Side-chain substitutions in a minibinder against Salibacter arsenate reductase

The site addressed on arsenate reductase from Salibacter poses a problem of mixed chemistry. Aromatic and aliphatic side chains lie among charged and polar ones, across both helices and loops, so a binder must cover nonpolar surface without stranding polar groups away from water. The effects reported here are plausible but untested, since both the structures and the outcomes are computed rather than measured.

Target sequence: MDRKTDNMSNSTTKQISLYLDPESNKGKQTLAYAQSEGLNIKAIDFTKTTLTPTQINRVLEGSGYEMRDLIDLSKLSEVKFPLEEASPQDWVKFLKANPCSLRFPIAFKDDKVVIVKTPMHLVDL

Starting binder sequence: SEREERARARFILEFSELVLEELRRRGKGVEEARRLLARMRELARRDPGDPEIRRLARRMMELLRAA

The binder is a helical protein of 67 residues that faces the target with its first and third helices. Each candidate makes one substitution in the parent, meaning the best binder so far, and is compared with it.

Candidate 1. Leu18 to Ala, in the first helix, is predicted to diminish binding sharply. The leucine nestles among target Met67, Arg68, Ile71, Leu73 and Trp91, whereas the alanine variant cannot be placed reliably. A methyl group probably leaves this largely nonpolar pocket underfilled. The starting design remains the parent.

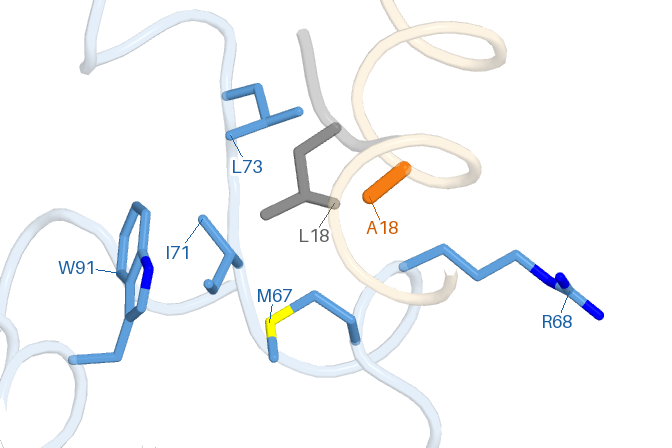
Leu18 to Ala beside target Met67, Arg68, Ile71, Leu73 and Trp91, with the old side chain in gray, the new in orange and target residues in blue. Dashes in these pictures mark polar contacts in a single prediction; some don't hold up in repeat predictions, and the text doesn't count them.

Candidate 2. Val19 to Met, in the first helix, is computed to be favorable and is carried forward. The valine only grazes target Leu73, and the methionine similarly grazes target Leu76. Elsewhere, binder Glu21 gains a salt bridge to target Arg68, while binder Met61 loses target Val79. A longer, flexible side chain may settle the helix better, but such light contacts do not establish the cause.

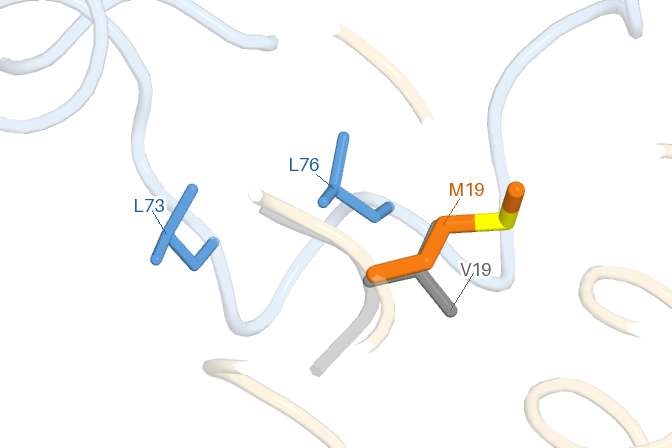
Val19 to Met near target Leu73 and Leu76.

Candidate 3. Glu22 to Pro is strongly disfavored by the calculation and is discarded. The glutamate rests against target Leu73 and Ser74; with proline, no dependable binding arrangement emerges. Proline lacks the amide hydrogen needed for helical hydrogen bonding, so it may distort the first helix.

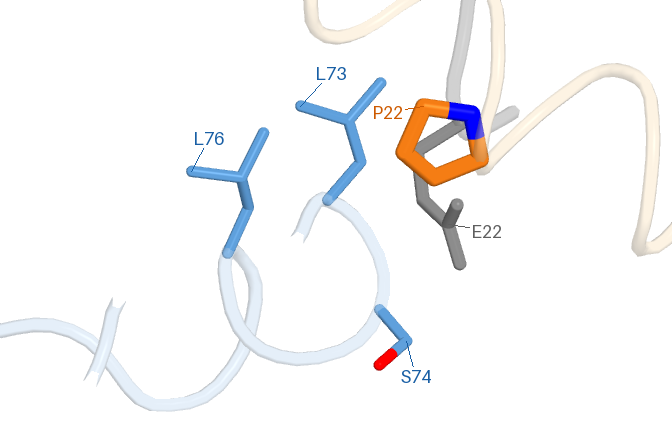
Glu22 to Pro, overlaid on the parent's pose, with target Leu73, Ser74 and Leu76.

Candidate 4. Glu21 to Phe is predicted to be neutral, and the parent stands. The glutamate, in the first helix, pairs with target Arg68 and touches target Leu73. The phenylalanine gives up both interactions but lies against Arg68, and binder Arg54 picks up target Glu84. Either these changes offset one another or the salt bridge contributes little.

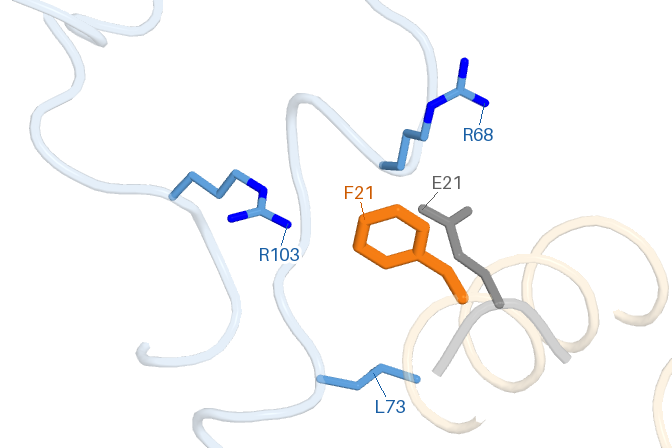
Glu21 to Phe with target Arg68, Leu73 and Arg103.

Candidate 5. Met61 to Phe, in the third helix, ranks far lower and is not retained. The methionine meets target Phe81, and the ring additionally reaches target Leu76 and Val79. However, binder Glu14 stops packing against target Trp91. The rigid ring may wedge the partners out of register, making the added contact costly.

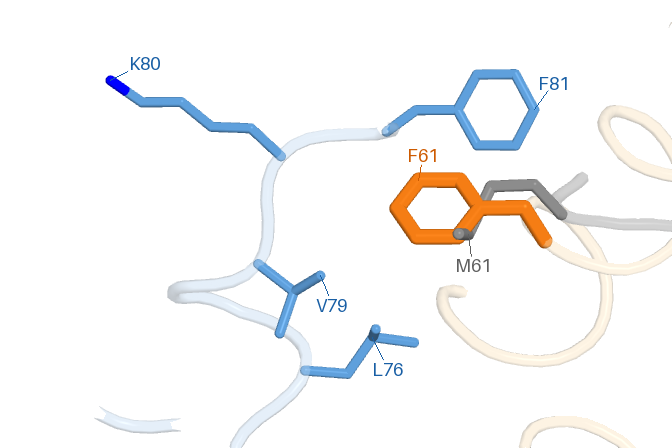
Met61 to Phe with target Leu76, Val79 and Phe81.

Candidate 6. Arg8 to Tyr, early in the first helix, is predicted to boost binding, and this candidate becomes the parent. The arginine hydrogen-bonds to the backbone of target Ala86 and touches target Pro88. The tyrosine forfeits that bond but spans target Leu83, Pro88 and Gln89. A broad, flat ring plausibly covers this loop better than a flexible, charged chain.

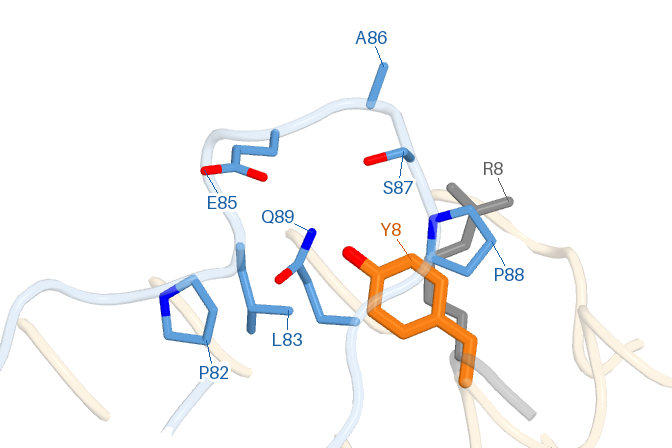
Arg8 to Tyr with target Leu83, Ala86, Pro88 and Gln89.

Candidate 7. Leu18 to Arg is predicted to be severely deleterious and is dropped. In place of the leucine's fit among target Met67, Arg68, Ile71, Leu73 and Trp91, the calculation finds no settled complex. Burying a positive charge here, beside the target's own arginine, is likely to be expensive.

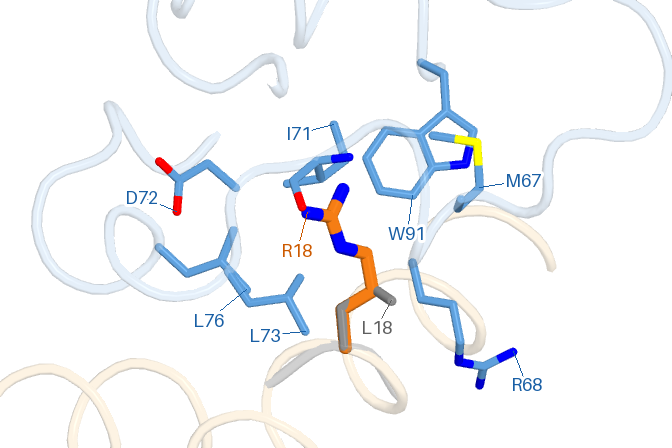
Leu18 to Arg, overlaid on the parent's pose, with target Met67, Arg68, Ile71, Leu73 and Trp91.

Candidate 8. Phe11 to Gln, in the first helix, is computed to be highly unfavorable, leaving the parent unchanged. The phenylalanine is surrounded by target Pro82, Gln89, Asp90, Trp91 and Phe94, while the glutamine variant's position is uncertain. A polar amide presumably cannot reproduce the ring's fit against these aromatic neighbors.

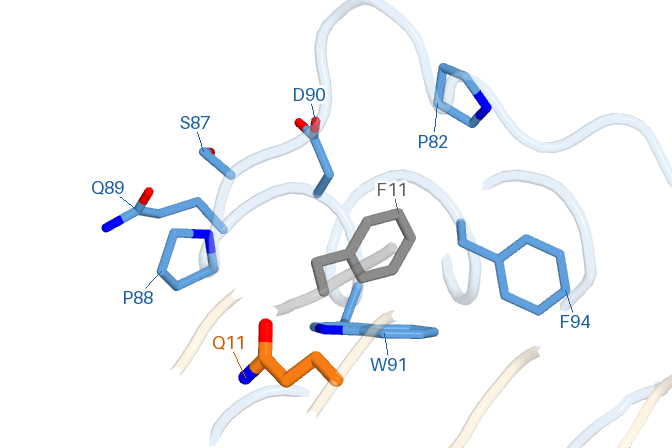
Phe11 to Gln with target Pro82, Gln89, Asp90, Trp91 and Phe94.

Candidate 9. Ile12 to Val ranks about level with the parent and is not adopted. Both side chains reach target Leu83 from the first helix, and binder Arg58 now touches that leucine too. A slightly shorter branched hydrocarbon appears sufficient.

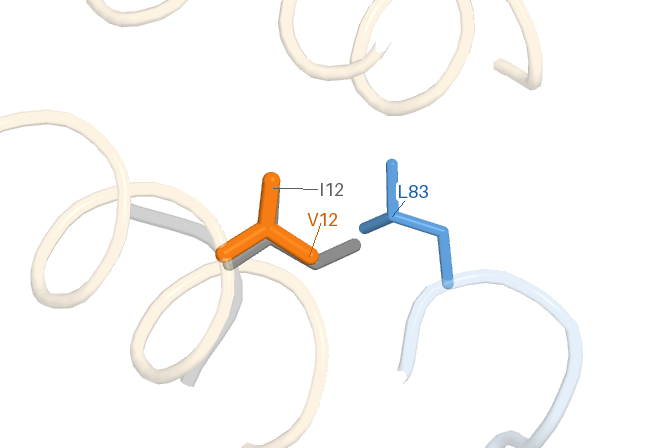
Ile12 to Val beside target Leu83.

Candidate 10. Arg54 to Asp, in the third helix, is predicted to diminish binding greatly and is set aside. The arginine lies along target Leu83, but the aspartate variant yields no trustworthy placement. Aspartate is probably too short to cover the leucine, and its charge may be repelled by the target's nearby Glu84 and Glu85.

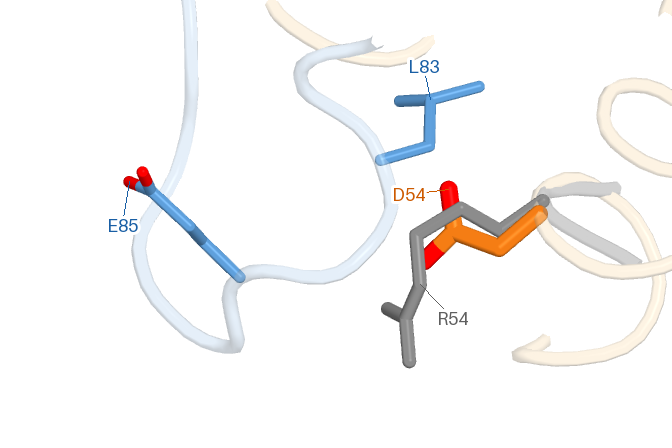
Arg54 to Asp, overlaid on the parent's pose, with target Leu83 and Glu85.

Candidate 11. Leu18 to Phe ranks much lower, so leucine stays. Although hydrophobic, the replacement gives no well-defined complex, whereas leucine fits among target Met67, Arg68, Ile71, Leu73 and Trp91. Together with the alanine and arginine results, this suggests a pocket selective for size and shape as well as nonpolar character.

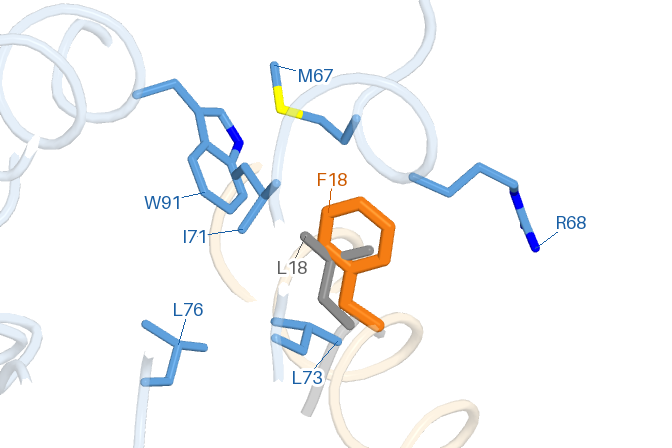
Leu18 to Phe with target Met67, Arg68, Ile71, Leu73 and Trp91.

Candidate 12. Phe11 to Ile is heavily disfavored by the calculation and is not kept. The ring's contacts with target Pro82, Gln89, Asp90, Trp91 and Phe94 give way to an unresolved binding mode. Because nonpolar isoleucine fares poorly as glutamine does, the ring's size and flatness probably matter.

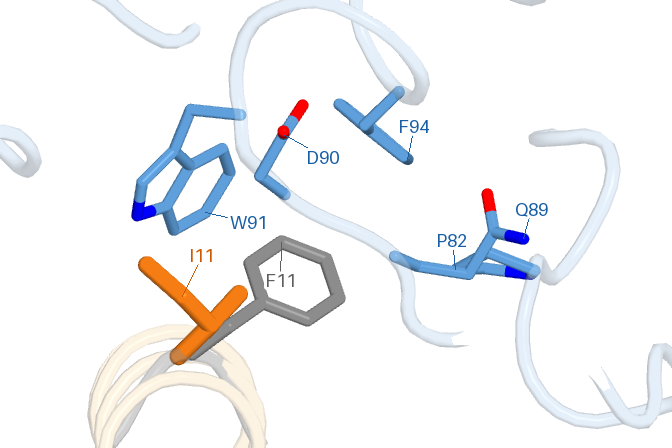
Phe11 to Ile, overlaid on the parent's pose, with target Pro82, Trp91 and Phe94.

Candidate 13. Leu13 to Glu, in the first helix, is computed to make little difference, and the parent is retained. Neither residue touches the target consistently, which likely explains the tolerance of charge. At target Leu83, binder Ala57 gains contact as binder Tyr8 loses it.

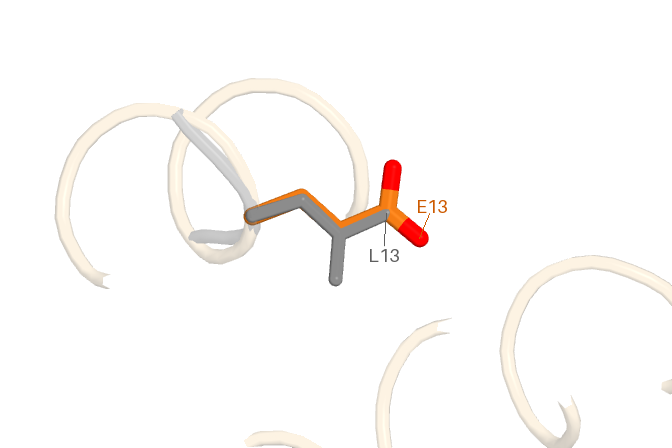
Leu13 to Glu, with no target residue close enough to be drawn.

Candidate 14. Glu21 to Val is predicted to be neutral and is not carried forward. The valine preserves contact with target Leu73 but loses target Arg68, including the salt bridge. As with phenylalanine here, the ion pair seems dispensable, perhaps because water competes for both charges.

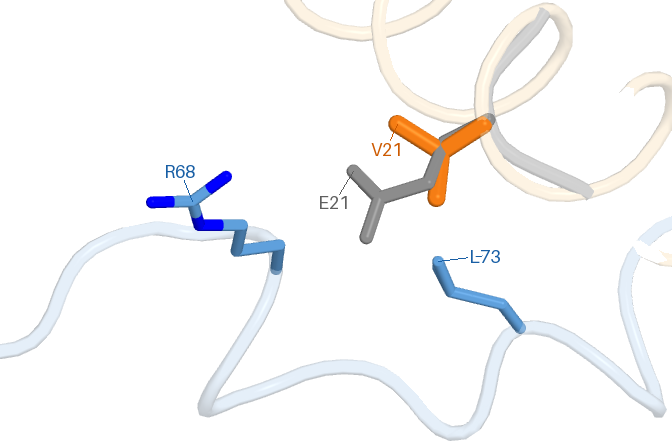
Glu21 to Val with target Arg68 and Leu73.

Candidate 15. Glu14 to Ala, in the first helix, is predicted to be markedly deleterious and is discarded. The glutamate lies against target Trp91 and hydrogen-bonds to it, whereas alanine merely brushes Trp91 and target Met67. The binder shifts: its Tyr8 leaves target Leu83 and Gln89, and its Phe11 trades target Pro82 for Phe81 and Ala86. The glutamate may therefore help fix the helix's orientation.

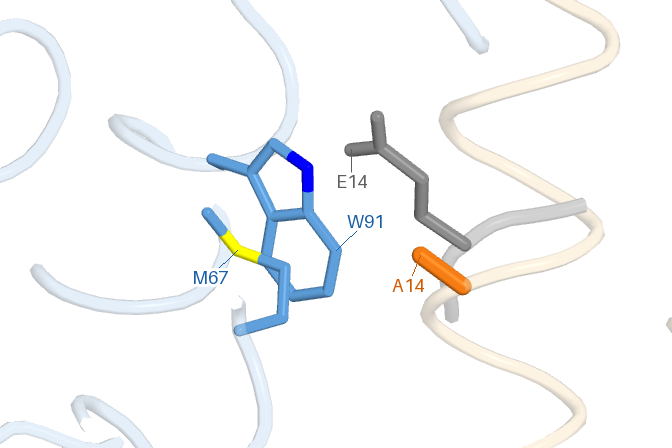
Glu14 to Ala with target Met67 and Trp91.

Candidate 16. Arg58 to Gln, in the third helix, is computed to be very unfavorable, and the parent stands. The arginine contacts target Phe81 and hydrogen-bonds to the backbone of target Leu83; glutamine only skims Leu83 and target Glu84. Binder Tyr8 takes up a hydrogen bond to the Leu83 backbone but loses its packing against Leu83 and target Gln89, and binder Phe11 loses target Pro82. Arginine's reach probably helps hold this loop against the binder.

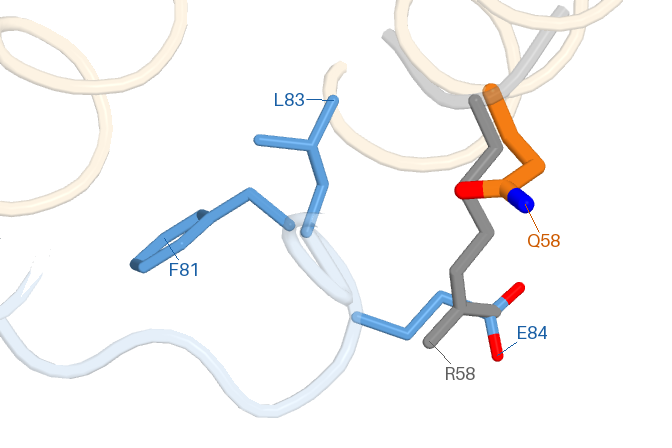
Arg58 to Gln with target Phe81, Leu83 and Glu84.

Candidate 17. Ile12 to Ser ranks far below the parent and is not adopted. The isoleucine touches target Leu83, whereas the serine hydrogen-bonds to target Trp91 in a displaced complex. Binder Tyr8 loses target Leu83 and Gln89, and binder Phe11 leaves target Pro82 and meets Met67. Since valine is tolerated, the missing feature is probably nonpolar bulk against Leu83.

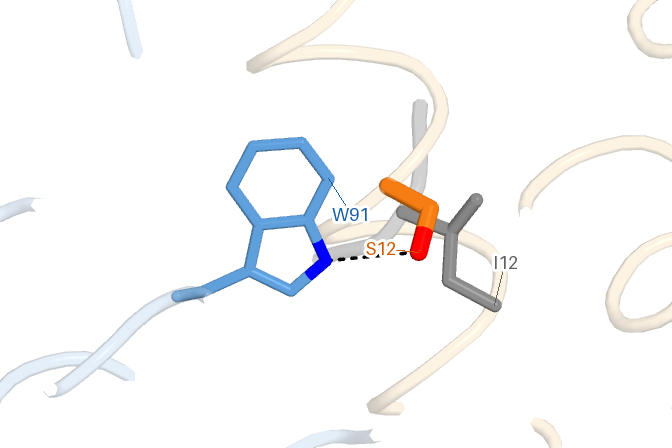
Ile12 to Ser, with the old binder overlaid on the new pose, beside target Trp91.

Candidate 18. Arg26 to His is predicted to leave binding essentially unchanged, so arginine stays. From the first helix, the arginine hydrogen-bonds to target Ser77 and the backbone of target Ser74, while histidine makes no persistent contact. These bonds apparently add little.

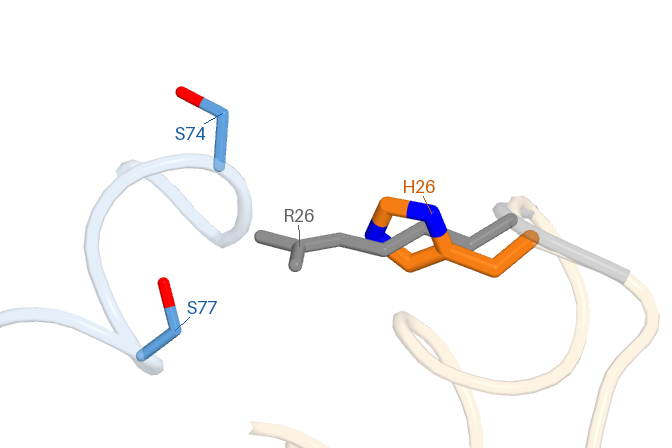
Arg26 to His with target Ser74 and Ser77.

The best design overall is candidate 6, which combines Val19 to Met with Arg8 to Tyr. It ranks far higher than the starting design, and its interface is predicted with confidence.

Final binder sequence: SEREERAYARFILEFSELMLEELRRRGKGVEEARRLLARMRELARRDPGDPEIRRLARRMMELLRAA

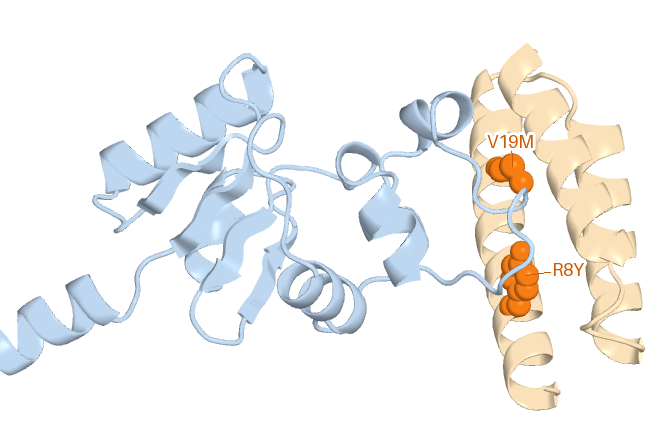
The whole final complex, with the target in pale blue, the binder in pale orange and the substituted Tyr8 and Met19 side chains as orange spheres.

The predictions favor a binder with closely fitted nonpolar side chains on its first helix. Leucine suits position 18, in the pocket bounded by target Met67, Ile71, Leu73 and Trp91, and phenylalanine suits position 11, against target Trp91 and Phe94. The target's loop around Leu83 and Pro88 is best served by tyrosine at 8 and isoleucine or valine at 12. Flexible methionines are preferred at 19 and 61, both touching target Phe81 in the final model. Binder Phe15 also meets the target's aromatic residues, although it is not varied here.

Among polar residues, the predictions favor Glu14 for its hydrogen bond to target Trp91, and long arginines at 54 and 58 alongside target Leu83. Binder positions 13, 21 and 26 tolerate the replacements tried. The changes to avoid are a smaller, bulkier or charged residue at 18, loss of the ring at 11, serine at 12, alanine at 14, proline at 22, aspartate at 54, glutamine at 58 and phenylalanine at 61.